Shaping a minibinder against a bacterial PEBP family protein

The starting design is an 86-residue minibinder that lays two helices and their connecting loop against a bacterial PEBP family protein, on a surface made mostly of loops.

Target sequence: MSPKGKPRSEGRLGQQNTLTLTSSAFENNGMIPRRYTCEGENISPPLEISNIPSEAQSLALIVHDGDAPVPGGWTHWLLFNIDSMSAGQISENSIPRGAVEGQTSFGVSGYGGPCPPSGTHHYEFKLYALDSELALDEKAKKADLEHAMEGHVVGITNLIGLYSKQN

Starting design: MEEDLTEEEKDALGMLKIIPQTLEMVINNVSTGLNLNKKKLKMYRQIHKNLKKAFAKLKDYPKFKDLIDEIEELFKQAEEVFKAVD

Computed backbone of the complex, before any changes:
Amino acid sequence: MSPKGKPRSEGRLGQQNTLTLTSSAFENNGMIPRRYTCEGENISPPLEISNIPSEAQSLALIVHDGDAPVPGGWTHWLLFNIDSMSAGQISENSIPRGAVEGQTSFGVSGYGGPCPPSGTHHYEFKLYALDSELALDEKAKKADLEHAMEGHVVGITNLIGLYSKQN
Amino acid sequence: MEEDLTEEEKDALGMLKIIPQTLEMVINNVSTGLNLNKKKLKMYRQIHKNLKKAFAKLKDYPKFKDLIDEIEELFKQAEEVFKAVD
Repeated sequence: MSPKGKPRSEGRLGQQNTLTLTSSAFENNGMIPRRYTCEGENISPPLEISNIPSEAQSLALIVHDGDAPVPGGWTHWLLFNIDSMSAGQISENSIPRGAVEGQTSFGVSGYGGPCPPSGTHHYEFKLYALDSELALDEKAKKADLEHAMEGHVVGITNLIGLYSKQN
Repeated sequence: MEEDLTEEEKDALGMLKIIPQTLEMVINNVSTGLNLNKKKLKMYRQIHKNLKKAFAKLKDYPKFKDLIDEIEELFKQAEEVFKAVD
């Protein structure tokens, strides 16, 4: 009765992956308001999460700028161990209770807003639904988070925000 | 011009482009005080320290003198801003 005749990881992201991430502050591929950027108040935007898979126990969020002029891009926010049962709304300038913020490319934990040196950059808010909590603390970097998530992803989605400095 | 740069010079230029904008972020948020609590101030002090370490490795690129001079001036401004909130 046991088996493992089917690899469970191969079926996890199939046709049931309807996880959705939106923001009331900007549309997908829309401009991120100045308030949430290095030119404004530098606070995290509001986020709305829906269609969380029933097998998810936690969520993780990576905010990353692959357009940054350094190898590997620039990570602006790492948030993980978001409790899947209470994650429908994340208010601006806040994190859910119990969630952990990892180390960004700024070398600190916590949100750092879009700050492109030139041009319009794409900021990917990539959300993962996970079937476990992660054994990581606030020193975790993007690569640590990605490694710990391997084999645990049961849903994935993104939201793209744009920003260019006014200069 | 960037096509004539070594890979090392391209990597250095990338950071030299990021540092001034990040310093301006620190200066703006510390000087205006918007959403500035003890946790945020500690964060900006650490970012400032991290940028100093990164910049120390980048000072010896004559091709980028104008950026380096700009960054040195911004560090002076950041130090003044932190003194004002101590």

All structures and binding outcomes here are computational predictions, and none has been measured.

In the binder's first helix, Met15 and Ile18 rest against target Val70 and Trp74, while Thr22 and Met25 meet target Phe106. The connecting loop lies by target Glu41, and the second helix runs from target Asn42 to Phe106 and Val108. Each variant is made from the best design so far and compared with it. Mutated positions always belong to the binder.

What happens on changing lysine 17 to arginine and threonine 22 to serine? Both sit in the first helix, Lys17 against target Pro117 and Thr22 against target Phe106.

Result: The pair is predicted to diminish binding. Arg17 only grazes target Pro69 and Pro117, Ser22 only grazes target Trp74 and Phe106, and neighboring binder residues lose packing too. A looser fit along this nonpolar stretch is the likely cause.

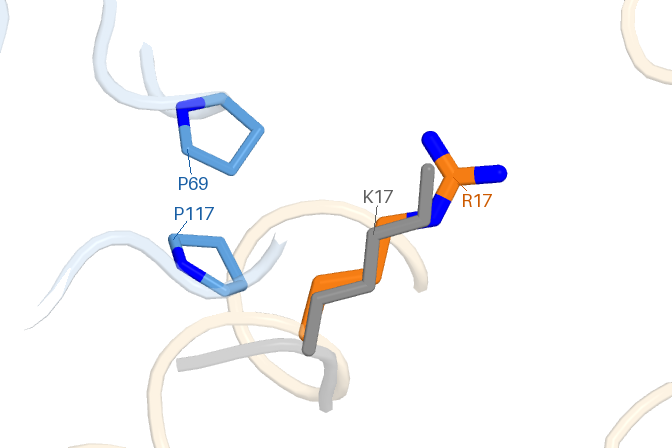
Lysine 17 to arginine near target Pro69 and Pro117, with the old side chain gray, the new one orange and target residues blue. In every panel, a dashed line is a polar contact in that particular model; the text counts only contacts that most of the models share.

What about asparagine 29 to isoleucine with asparagine 35 to glycine? Asn29, in the first helix, brushes the target loop around Asn42. Asn35, in the connecting loop, hydrogen-bonds to target Glu41 and touches target Ile43.

Result: Predicted affinity is essentially unchanged, and neither mutation is kept. Ile29 settles against target Asn42, but Gly35 makes no lasting contact, and binder Met25 and Lys40 lose contacts. Gains and losses may cancel.

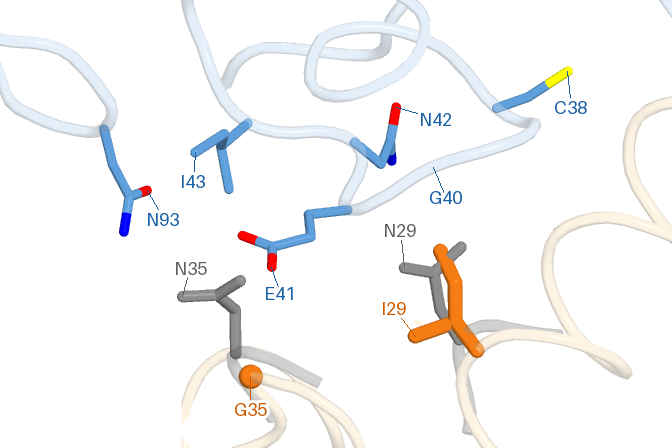
Asparagine 29 to isoleucine and asparagine 35 to glycine beside target Glu41, Asn42 and Ile43.

How does the design respond to isoleucine 18 to phenylalanine and isoleucine 47 to leucine? Ile18 nestles against target Pro69, Val70 and Trp74, and Ile47, in the second helix, covers target Phe106 and Val108.

Result: Expected affinity falls sharply. Phe18 retains only target Trp74 and Leu47 only target Phe106, which binder Met25 no longer packs against. Both replacements are hydrophobic, so shape probably matters at one or both sites.

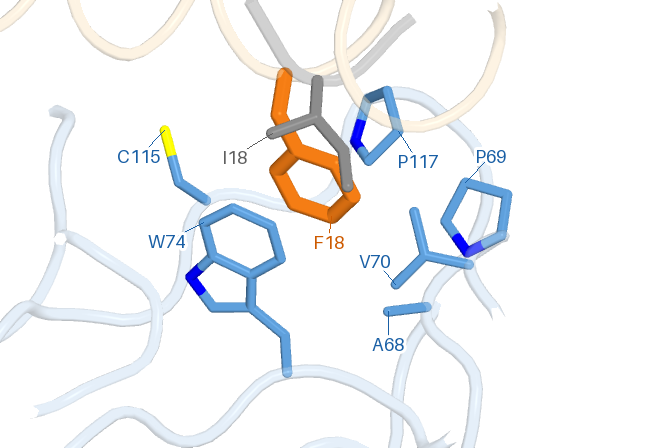
Isoleucine 18 to phenylalanine among target Pro69, Val70 and Trp74.

What follows from threonine 22 to leucine and lysine 39 to arginine? Thr22 contacts target Phe106, while Lys39, in the second helix, hardly reaches target Glu101.

Result: Binding is predicted to stay about the same, so the starting design remains. Leu22 extends to target Trp74 and Cys115, and Arg39 forms a salt bridge with target Glu101. The contacts do not explain why these additions bring no gain.

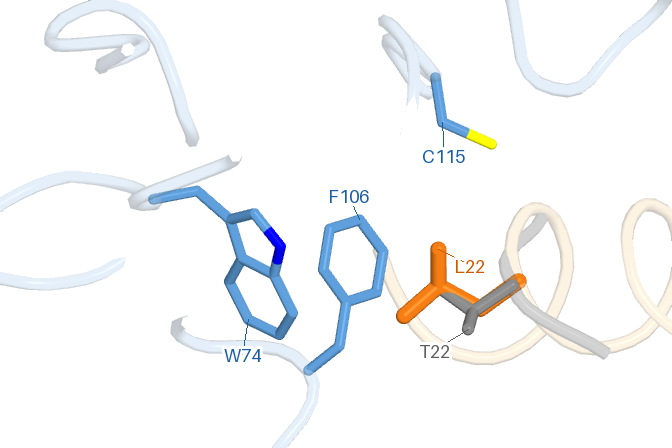
Threonine 22 to leucine beside target Trp74, Phe106 and Cys115.

What if the mutations are methionine 25 to phenylalanine and glutamine 46 to arginine? Met25, in the first helix, lies against target Cys38 and Phe106. Gln46, in the second, leans on target Val108.

Result: This variant is predicted to diminish binding greatly. No reliable bound arrangement emerges, so new contacts cannot be read. A rigid ring may not fit where flexible methionine does, or the added charge may be unwelcome beside valine.

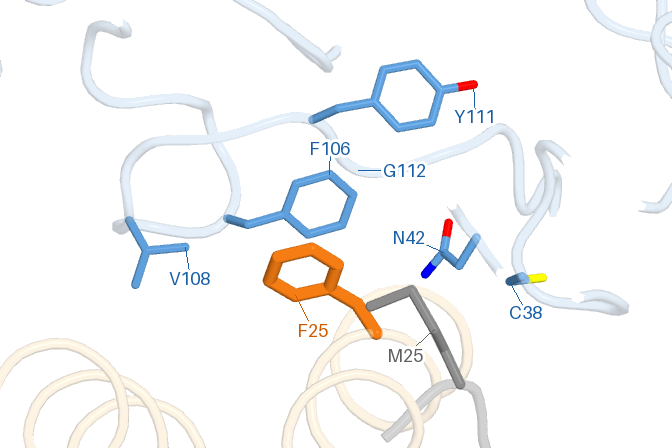
Methionine 25 to phenylalanine near target Cys38, Asn42 and Phe106.

How do glycine 14 to glutamate and tyrosine 44 to aspartate fare? Gly14, in the first helix, just skims target Pro69 and Val70. Tyr44, in the second, hydrogen-bonds to target Asn42.

Result: They are expected to reduce affinity severely, and the binder's placement becomes uncertain. Glutamate may crowd a nonpolar spot with bulk and charge, and aspartate is probably too short to replace tyrosine's bond.

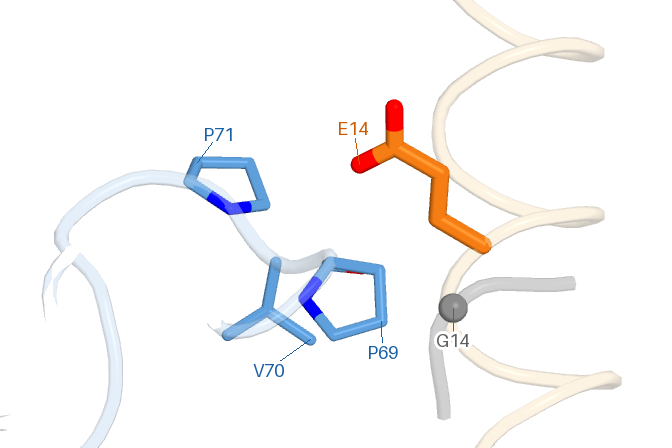
Glycine 14 to glutamate near target Pro69, Val70 and Pro71.

What comes of lysine 40 to glutamate with tyrosine 44 to phenylalanine? From the second helix, both hydrogen-bond to target Asn42, with Lys40 meeting its backbone.

Result: Predicted binding drops steeply. Neither new residue holds a steady contact, and binder Asn35 lets go of target Glu41 and Ile43. Phenylalanine lacks tyrosine's hydroxyl and glutamate cannot donate a hydrogen bond as lysine does, which probably releases this acidic target loop.

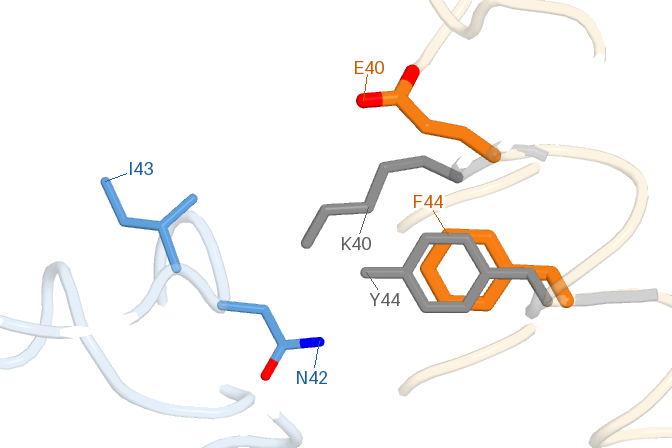
Tyrosine 44 to phenylalanine and lysine 40 to glutamate near target Asn42 and Ile43.

What is the effect of lysine 17 to leucine and leucine 34 to isoleucine? Lys17 lies on target Pro117, and Leu34, in the connecting loop, on target Glu41.

Result: The pair is predicted to boost binding, and this variant becomes the best design so far. Both residues keep their partners, and binder Lys39 gains a salt bridge to target Glu101. Leucine may suit the nonpolar proline ring better than lysine, though neither mutation is tested alone.

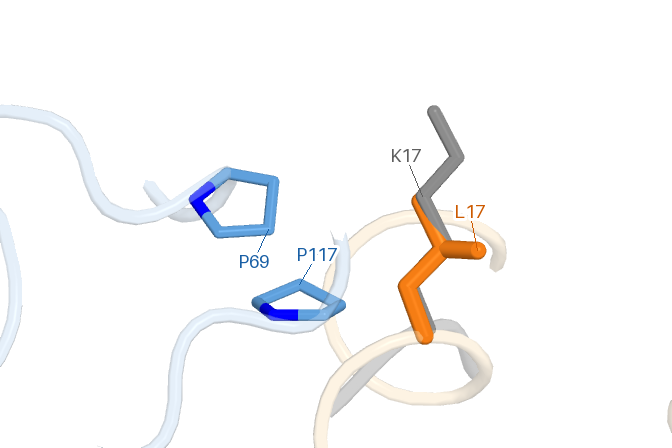
Lysine 17 to leucine beside target Pro69 and Pro117.

With Leu17 and Ile34 in place, what about asparagine 35 to tryptophan and lysine 39 to proline? Asn35 contacts target Glu41 and Ile43, and Lys39 pairs with target Glu101.

Result: Affinity is expected to decline. Trp35 still bonds to target Glu41 and spreads over target Ile43 and Asn93, but Pro39 loses the salt bridge. Proline also lacks a backbone hydrogen-bond donor and may distort the second helix.

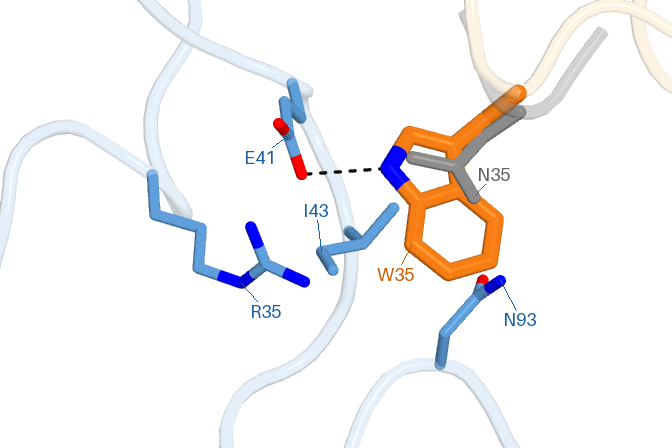
Asparagine 35 to tryptophan near target Glu41, Ile43 and Asn93.

How about asparagine 35 to tyrosine and asparagine 50 to glutamate? Asn35 hydrogen-bonds to target Glu41, and Asn50, in the second helix, to the backbone of target Phe106.

Result: A large reduction in affinity is predicted. Tyr35 bonds to target Arg35 instead and merely rests on Glu41. Glu50 touches target Gly107 without the backbone bond, and binder Lys39 loses its salt bridge. Removing asparagine's amide donor at position 50 is a plausible cause, though tyrosine may contribute.

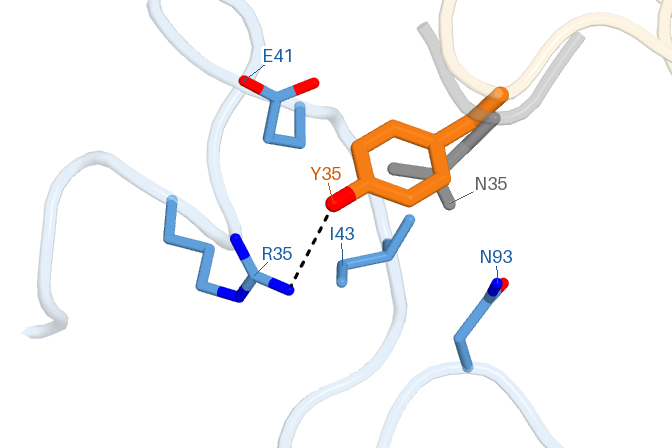
Asparagine 35 to tyrosine near target Arg35, Glu41 and Ile43.

What do isoleucine 34 to serine and tyrosine 44 to phenylalanine do? Ile34 sits against target Glu41, and Tyr44 bonds to target Asn42.

Result: Together they are expected to reduce affinity. Ser34 gains a hydrogen bond to target Glu41, but Phe44 scarcely reaches target Asn42, and binder Met25, Asn35 and Lys39 lose contacts. Every variant lacking Tyr44 fares worse, which suggests that its hydroxyl matters, although another mutation always accompanies the loss.

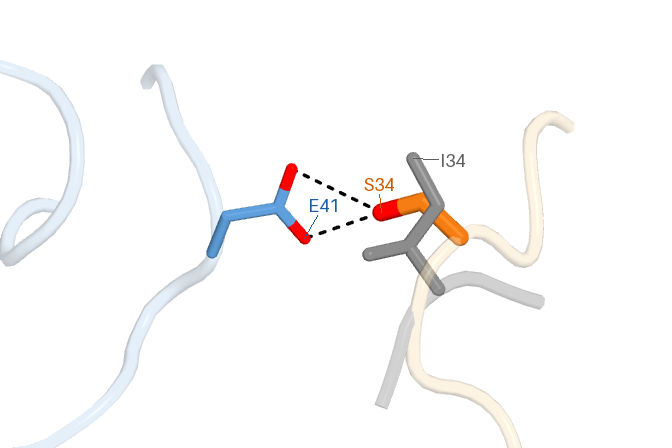
Isoleucine 34 to serine beside target Glu41.

What happens with glutamine 21 to arginine and lysine 40 to arginine? Gln21, in the first helix, touches target Pro117 and hydrogen-bonds to target Lys165. Lys40 bonds to the backbone of target Asn42.

Result: This variant is expected to enhance affinity and takes over as the best design so far. Arg21 lies along target Cys115, Pro117 and Lys165, forms a salt bridge with target Glu39 and bonds to the backbone of target Pro116. Arg40 bonds to the backbone of both target Glu41 and Asn42. Arginine's reach and multiple donors apparently outweigh the like charge of target Lys165 and the lost salt bridges of binder Glu24 and Lys39.

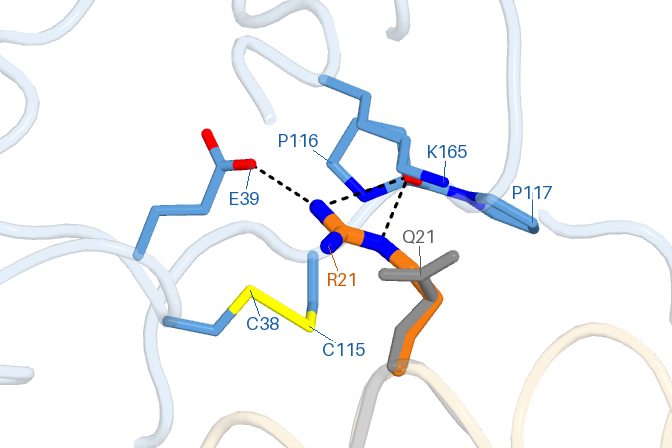
Glutamine 21 to arginine among target Glu39, Pro116, Pro117 and Lys165.

With both arginines carried forward, what follows from arginine 21 to threonine and isoleucine 47 to phenylalanine? Arg21 links target Glu39 and Pro116, while Ile47 covers target Phe106 and Val108.

Result: The mutations are predicted to diminish binding markedly. Thr21 touches target Pro117 and bonds to the backbone of target Cys115, but cannot replace the salt bridge. Binder Glu24 regains target Lys165, evidently too little to compensate. Phe47 keeps isoleucine's partners, though its bulk may fit them less well.

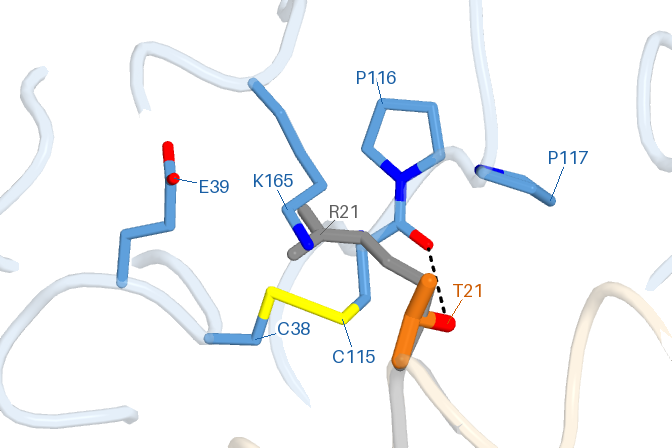
Arginine 21 to threonine near target Glu39, Cys115 and Pro117.

What about leucine 17 to tryptophan and arginine 21 to aspartate? Both touch target Pro117, and Arg21 pairs with target Glu39 while lying close to target Lys165.

Result: Predicted affinity goes down. Trp17 stays on target Pro117, and Asp21 forms a salt bridge with target Lys165 but gives up Glu39, Cys115, Pro116 and Pro117. Matching the lysine's charge seems worth less than arginine's wider network.

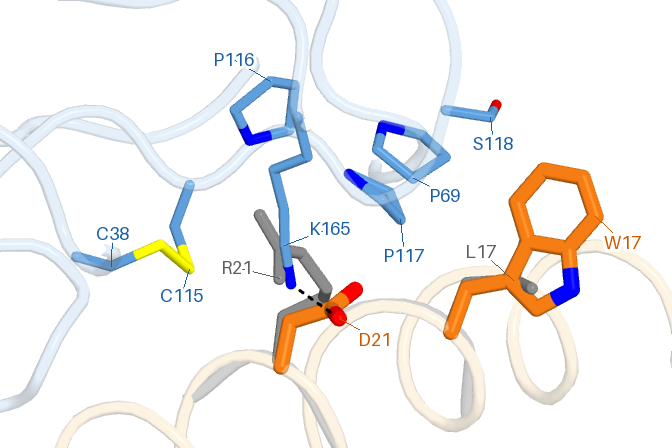
Arginine 21 to aspartate and leucine 17 to tryptophan near target Pro117 and Lys165.

How does the design take isoleucine 18 to leucine and arginine 21 to phenylalanine? Ile18 fits against target Pro69, Val70 and Trp74, and Arg21 makes polar bonds to target Glu39 and Pro116.

Result: Binding is predicted to weaken substantially. Leu18 keeps isoleucine's partners and adds target Pro117, and binder Glu24 again pairs with target Lys165. Phe21 rests on target Pro117 and Lys165 without arginine's polar bonds, a likely cost, though leucine's different branching may also matter.

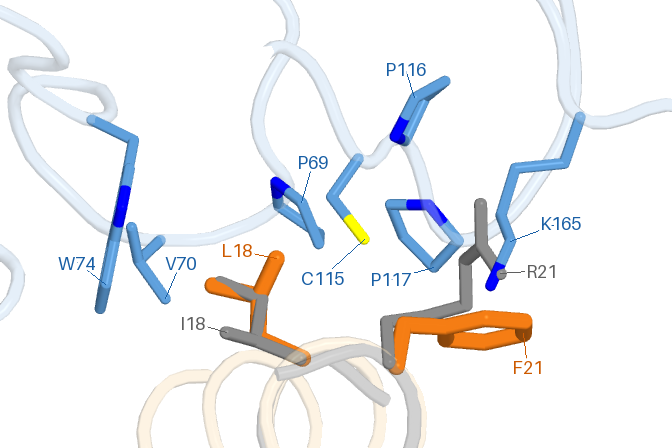
Arginine 21 to phenylalanine and isoleucine 18 to leucine near target Val70, Trp74, Pro117 and Lys165.

The best design overall carries Leu17, Arg21, Ile34 and Arg40. Its interface is modelled with confidence, and it is predicted to bind better than the starting design.

Final design: MEEDLTEEEKDALGMLLIIPRTLEMVINNVSTGINLNKKRLKMYRQIHKNLKKAFAKLKDYPKFKDLIDEIEELFKQAEEVFKAVD

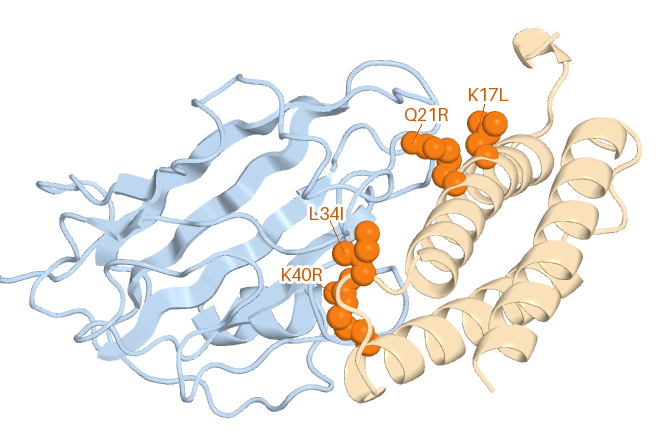
The final complex, with the target pale blue, the binder pale orange and side chains that differ from the start as orange spheres.

Because mutations come in pairs, preferences at single positions are inferences. The predictions favor aliphatic side chains on the target's nonpolar patches: binder Leu17 on Pro117, Ile18 on Pro69, Val70 and Trp74, Met25 on Cys38 and Phe106, and Ile47 on Phe106 and Val108. They also favor hydrogen-bond donors facing the target's loops: binder Arg21 toward Glu39 and Pro116, Arg40 and Tyr44 toward the Glu41 and Asn42 region, and Asn50 toward the backbone of Phe106 and Gly107.

The predictions argue against phenylalanine at binder positions 18, 21, 25, 44 and 47, acidic residues at 14, 21, 40, 44 and 50, and proline at 39. They favor preserving snug packing and well-placed donors over simply adding contacts.